# Substitutions in a nanobody designed against Rpo11

Target, DNA-directed RNA polymerase subunit Rpo11: MRIIENKENRVVFETEETQTLLNLLVDRLWNEKGIKKVAYGSKHPFLEKMQLLVEGKNIKKSIEKACDSIIKDCNELLKKI

Starting nanobody, numbered sequentially along the chain: QVQLQESGGGLVQAGGSLRLSCAASGSIYSILYTGWYRQAPGKQRELLASITSDGRINYADSVKDRFTISRDNAKNTVYLQINSLKPEDTAVYYCNSRFLLYNGWLEGYWGQGTQVTVSS

The two are predicted to dock like this:
């Protein structure tokens, strides 16, 4: 994952991660107070590099919390198998 | 550019009803998901109801007998009918929607909120 824009209230990432992982991350980011917009897509549909856009306040902290939430859910799944 | 606008809030007496609207504008191909939330002062934002593009509807247990979510795809609008209102329903009501745009992007937004105040 590579940062291609990094401003106080707007960060854009370029990534080779799957759409499934991006959907999960975006779903958790929507739960964060201060996040106003989350978007992802591909600039060139056949090149498969995705961009993730996040706008709002406290973006780094919100991404950290979203990632931690995903890791927590993975750990809960591991307990059940 | 996509925008969400909530409307339909206001002051209402206990036992009353309101119909909240979450209207989307912009170059939207499809609305994939809309959820209605509320937040009272000093409380966490709570999910009340949601509807997906395939029509799946979910309600929080606390409201499922009093609230009804519906949508009008022609107007890109999702409604929340809120009945039998109580003073504890006083909050700012928000919608959150996820869109598929014509350029293939997925975008999610929070609306600005609409105040619902229920007097006793």
């Amino acid at each position: 994952m590579r940062i291609i824009e990094n401003k106080e209230n707007r960060v854009v990432f370029e990534t080779e991660e799957t759409q499934t992982l991006l959907n999960l991350l975006v779903d958790r980011l929507w739960n964060e107070k201060g996040i106003k917009k989350v978007a992802y897509g591909s600039k060139h549909p056949f090149l498969e590099k995705m961009q993730l856009l996040v706008e709002g306040k406290n973006i780094k902290k919100s991404i950290e919390k979203a990632c931690d939430s995903i890791i927590k859910d993975c750990n809960e799944l591991l307990k059940k198998i | 550019q996509v925008q969400l606008q909530e409307s339909g809030g206001g002051l209402v007496q206990a036992g009353g009803s309101l119909r909240l609207s979450c209207a989307a504008s912009g170059s939207i191909y499809s609305i994939l998901y809309t959820g209605w939330y509320r937040q009272a002062p000093g409380k966490q934002r709570e999910l009340l109801a949601s509807i997906t593009s395939d029509g799946r509807i979910n309600y929080a247990d606390s409201v499922k007998d009093r609230f009804t979510i519906s949508r009008d795809n022609a107007k890109n609008t999702v409604y929340l009918q809120i009945n039998s209102l109580k003073p504890e329903d006083t909050a700012v009501y928000y919608c959150n929607s996820r869109f598929l745009l014509y350029n293939g992007w997925l975008e999610g937004y929070w609306g600005q909120g609409t105040q619902v105040t229920v007097s006793s």

All structures and binding effects described here were computed, not measured.

Trial 1. W to V at position 105 and Y to D at position 109, both in CDR3, underperformed the starting design in silico. Neither design could be placed reliably on the target, so contacts could not explain the difference. The starting design remained the template.

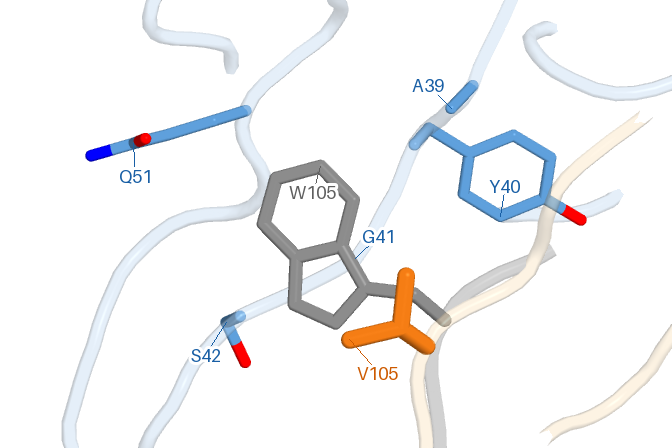
W to V at position 105 near target A39, Y40 and S42, with the old side chain gray, the new one orange and target residues blue. Here and below, any dashes link polar atoms that lie close in one sampled model; the text goes by what most predictions agree on, which may be fewer bonds.

Trial 2. With G to A at position 108 and Y to F at position 109, the modelled interaction became much stronger. A defined pose emerged in which A108 lay against target W30 and made a backbone hydrogen bond with target V38, while F109 rested on target K37. Replacing flexible glycine may have steadied an extended strand, although the substitutions were not separated. This design became the template.

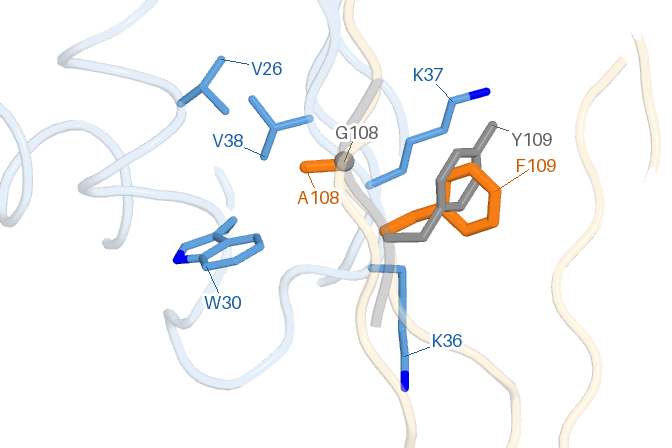
G to A at position 108 and Y to F at position 109, with target W30, K37 and V38.

Trial 3. R to L at position 98 and L to M at position 106, both in CDR3, greatly underperformed in silico. In the template, R98 formed a salt bridge with target D27 and contacted target W30, while L106 lay on target Y40 and paired with its backbone. The variant had no reliable pose, possibly because leucine cannot supply arginine's charge. Neither substitution was kept.

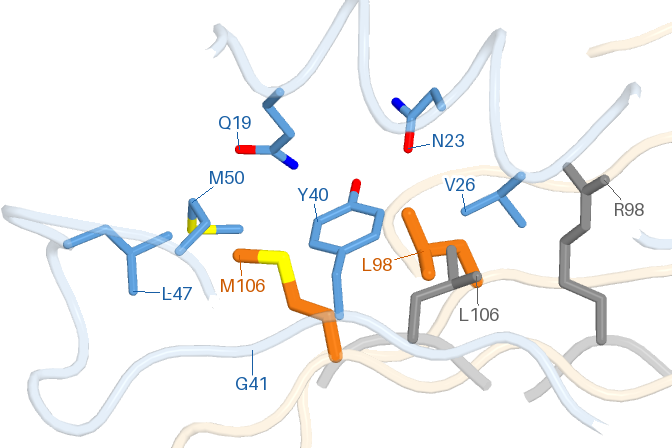
R to L at position 98 and L to M at position 106, near target N23, V26 and Y40.

Trial 4. Y to R at position 33, L to D at position 106 and F to V at position 109 gave a design predicted to bind far more tightly. D106 kept the packing and backbone pairing with target Y40 and added another hydrogen bond to it. V109 still rested on target K37, whereas R33, in CDR1, only grazed target W30, where the tyrosine had packed. Binder R98 gained contact with target V26 and a hydrogen bond to target N23, and binder E107 stopped packing on K37. The added hydrogen bonds may have helped, but no substitution could be credited alone. All three entered the template.

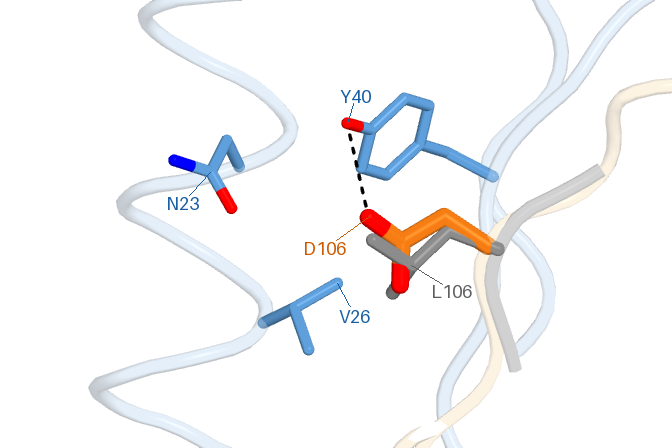
L to D at position 106, with target N23, V26 and Y40.

Trial 5. The modelled interaction became much weaker with R to H at position 33, N to H at position 96 and R to L at position 98. No dependable pose remained. R33 had contributed little direct contact, so disturbing N96, against target W30, or R98, against target N23 and V26, seemed the likelier cause. The template was unchanged.

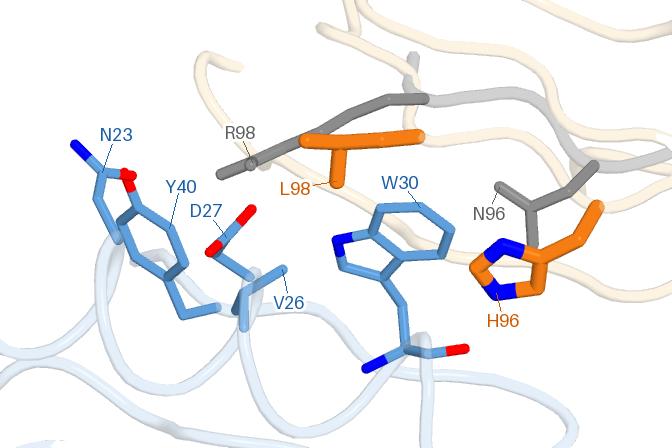
R to L at position 98 and N to H at position 96, near target N23, V26 and W30.

Trial 6. D to Y at position 106 with V to D at position 109 was predicted to bind more weakly. D109 formed a salt bridge with target K37, and Y106 kept the packing and backbone pairing with target Y40 but lacked the aspartate's extra hydrogen bond. Binder V2, W105 and E107 gained contacts, while binder Y37, R45 and R98 lost theirs with target W30, N31 and N23, respectively. These losses along the target helix may have outweighed the gains, and the template stood.

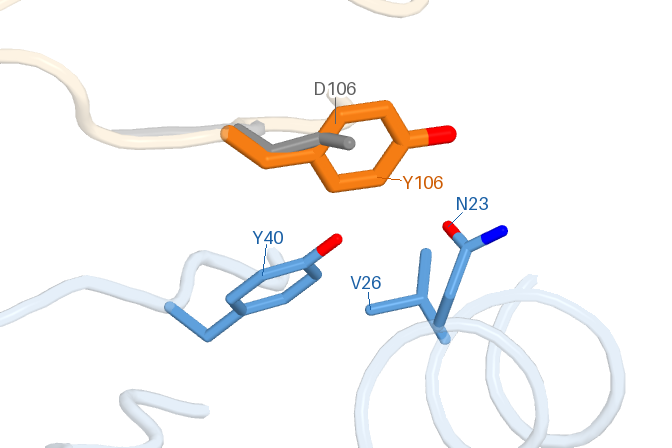
D to Y at position 106, with target N23, V26 and Y40.

Trial 7. R to K at position 98, E to H at position 107 and A to V at position 108 underperformed by a wide margin in silico. The variant could not be positioned with confidence. E107 had contacted target A39 and formed a salt bridge with target K37, which histidine cannot reproduce, but the other substitutions may also have contributed. The set was discarded.

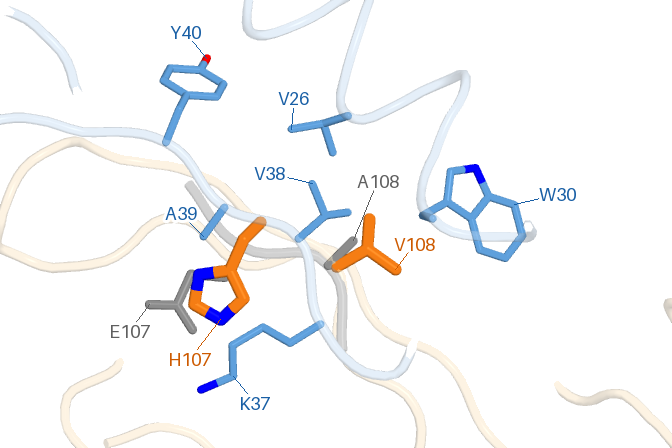
A to V at position 108 and E to H at position 107, overlaid on the template's pose near target W30, K37 and A39.

Trial 8. D to Y at position 106, A to V at position 108 and V to D at position 109 outperformed the template in silico. Y106 packed on target V26 as well as Y40, V108 kept alanine's contacts with target W30 and V38, and D109 formed a salt bridge with target K37. Binder V2 and E107 gained contacts with K37, while binder R98 left target N23 and V26. The design differed from that of trial 6 only by V108, isolating valine's benefit in this background. Its larger, strand-favoring side chain may have fitted better against W30, and the binder's Y37 and R45 contacts survived this time. This became the template.

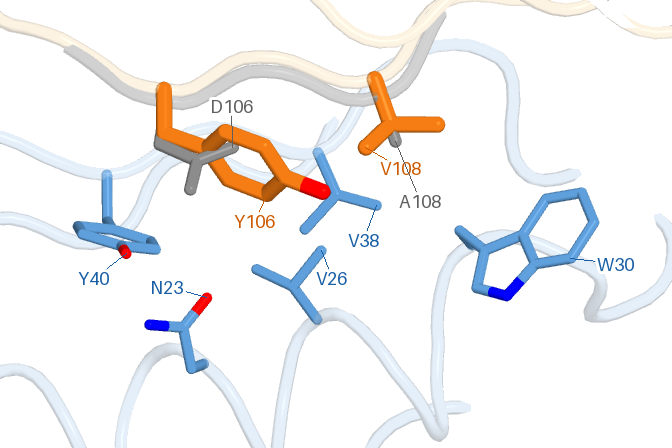
D to Y at position 106 and A to V at position 108, with target V26, W30, V38 and Y40.

Trial 9. Predicted binding was far weaker after Y to G at position 106 and E to Q at position 107. G106 preserved the backbone bond to target Y40 but had no side chain to cover Y40 or V26. Q107 still lay on target K37 and A39 without forming a salt bridge, and binder D109 and V2 also lost their bonds to K37. Backbone pairing apparently could not compensate for the missing packing and charge. Neither substitution was retained.

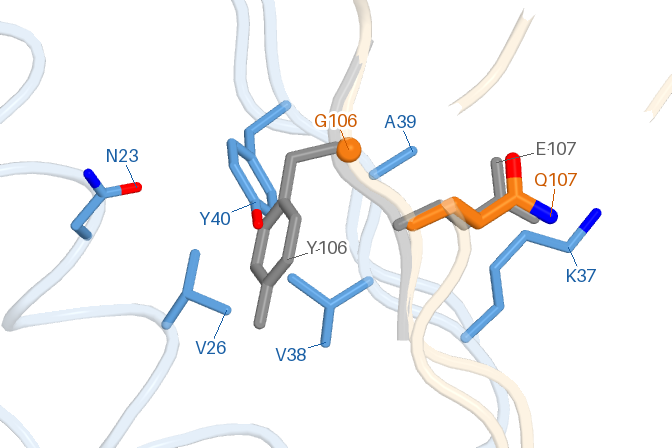
Y to G at position 106 and E to Q at position 107, with target V26, K37, A39 and Y40.

Trial 10. Y to R at position 106, E to D at position 107 and D to E at position 109 made the modelled interaction much weaker. R106 stayed on target Y40 and hydrogen-bonded to target Q19 but left V26. The shorter D107 kept the salt bridge to target K37 but lost its packing, and the longer E109 made only glancing contact. Binder V2, R45 and W110 also lost hydrogen bonds. Both acidic charges were preserved, suggesting that side-chain fit mattered as well. The template was kept.

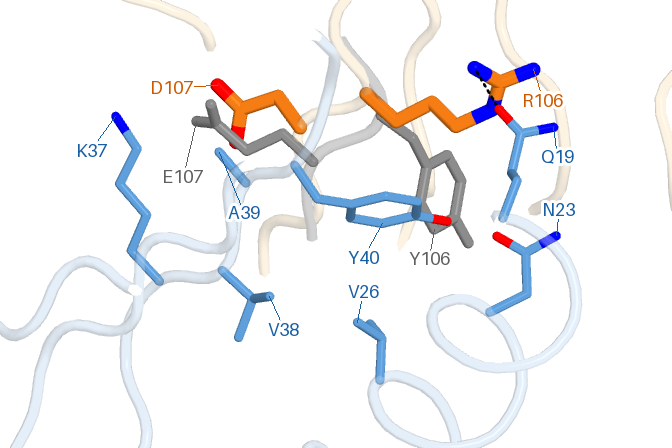
Y to R at position 106 and E to D at position 107, with target Q19, V26, K37 and Y40.

Trial 11. V to G at position 108 and D to Y at position 109 markedly underperformed in silico. Restoring these starting residues removed the side chain against target W30 and the charge facing target K37, and the pose became uncertain again. The variant was dropped.

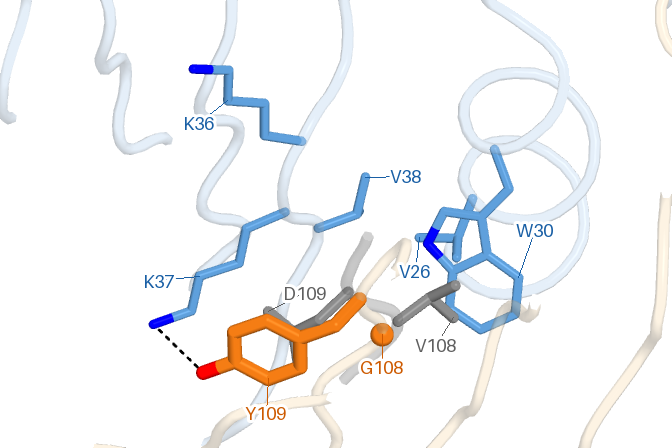
V to G at position 108 and D to Y at position 109, near target W30, K37 and V38.

Trial 12. Y to E at position 106, V to G at position 108 and D to Y at position 109 were together predicted to bind far more weakly. No credible pose was found. The last two substitutions had already abolished it in trial 11, so little could be learned about replacing the ring on target V26 and Y40 with glutamate. The template remained.

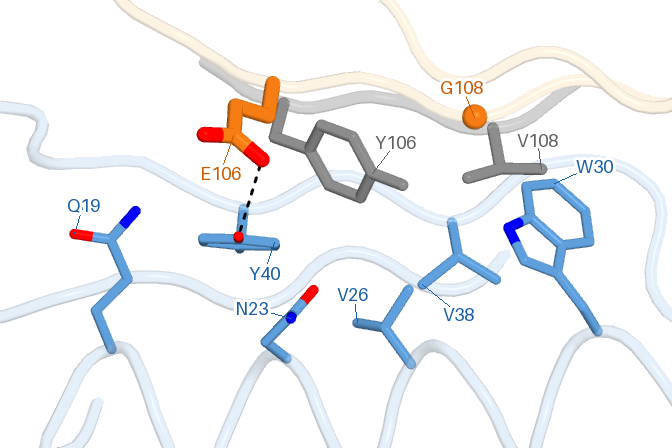
Y to E at position 106 and V to G at position 108, near target V26, W30 and Y40.

Trial 13. With W to F at position 105, Y to E at position 106 and E to D at position 107, the modelled interaction weakened sharply. W105 had covered target A39, Y40, G41 and Q51 and hydrogen-bonded to the backbone of target S42. Phenylalanine is smaller and has no side-chain donor, which may have contributed to the loss of a defined pose, as may the changes to its neighbors. None was carried forward.

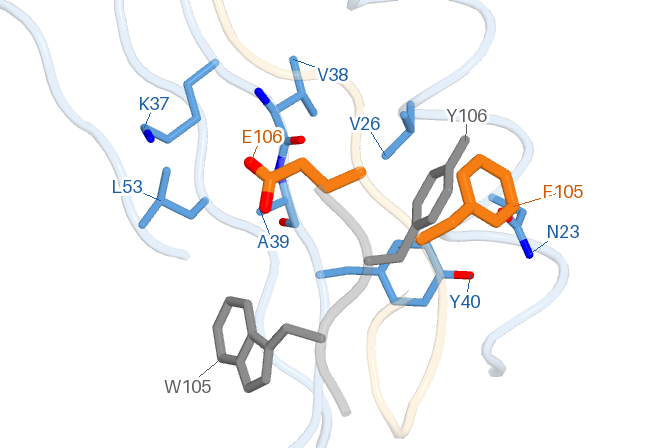
W to F at position 105 and Y to E at position 106, overlaid on the template's pose near target V26, A39 and Y40.

Trial 14. Y to I at position 106 and D to S at position 109 left predicted binding about the same. I106 held on to target Y40 but not V26, and S109 lay against target K37 without a salt bridge. Binder V108 now reached V26, and binder R98 regained its hydrogen bond to target N23, perhaps offsetting those losses. The template was not replaced.

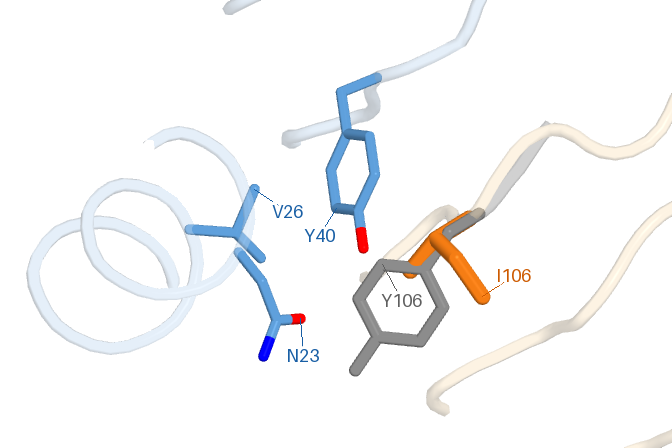
Y to I at position 106, with target N23, V26 and Y40.

Trial 15. R to F at position 98, W to S at position 105 and E to V at position 107 heavily underperformed in silico. The variant had no well-defined pose. R98 had only brushed target W30, so losing the broad tryptophan contact and the E107 salt bridge to target K37 was the more evident explanation. The template was unchanged.

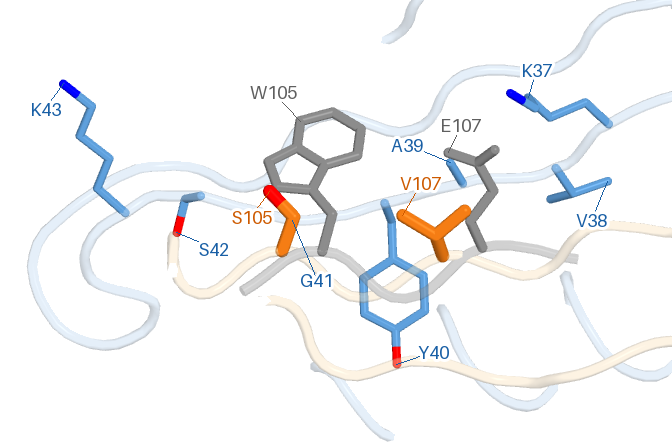
W to S at position 105 and E to V at position 107, near target K37, A39, Y40 and S42.

Trial 16. W to M at position 105, Y to I at position 106 and D to F at position 109 gave much weaker predicted binding. M105 touched target Y40, G41 and S42 but lost A39, Q51 and the S42 hydrogen bond. I106 left target V26, F109 packed on target K37 without a salt bridge, and binder V2 and R45 lost hydrogen bonds. Because I106 and F109 had each been tolerated in other backgrounds, suspicion fell mainly on M105. The variant was set aside.

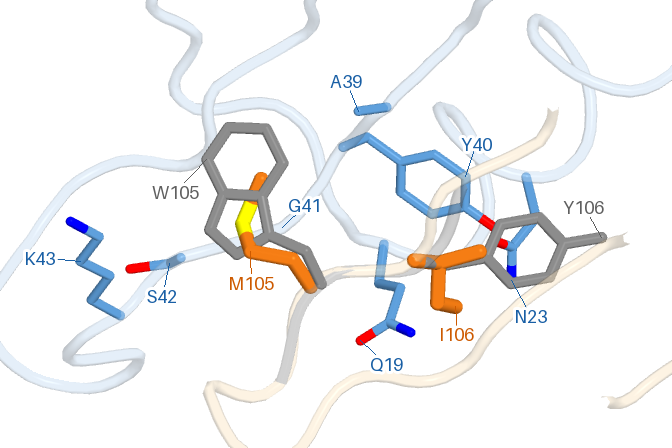
W to M at position 105 and Y to I at position 106, with target A39, Y40, G41 and S42.

The best design was that of trial 8, which carried R33, Y106, V108 and D109 and far outperformed the starting nanobody in silico, with a confidently modelled interface.

Final sequence: QVQLQESGGGLVQAGGSLRLSCAASGSIYSILRTGWYRQAPGKQRELLASITSDGRINYADSVKDRFTISRDNAKNTVYLQINSLKPEDTAVYYCNSRFLLYNGWYEVDWGQGTQVTVSS

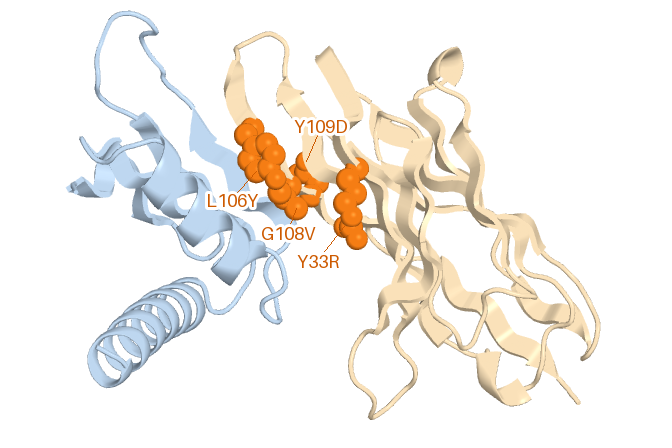
The final complex, with the target pale blue, the binder pale orange and side chains that differ from the start as orange spheres.

The predictions favored a binder whose residues 105 to 110 ran along the target strand, with the backbones of 106, 108 and 110 paired to target Y40, V38 and K36. Binder Y37, N96, V108 and W110 gathered around target W30, while framework V2 and R45 hydrogen-bonded to target K37 and N31.

The preferred side chains were a broad, hydrogen-bonding tryptophan at 105, a glutamate at 107 facing target K37, and a small hydrophobic residue at 108, with valine ahead of alanine where they were compared. Position 106 accepted tyrosine, aspartate or isoleucine against target Y40, depending on its neighbors. Position 109 also accepted several residues, and its salt bridge appeared dispensable. The predictions argued against glycine at 106 or 108 and against replacing R98, W105 or E107, although each of these changes was tested only alongside others.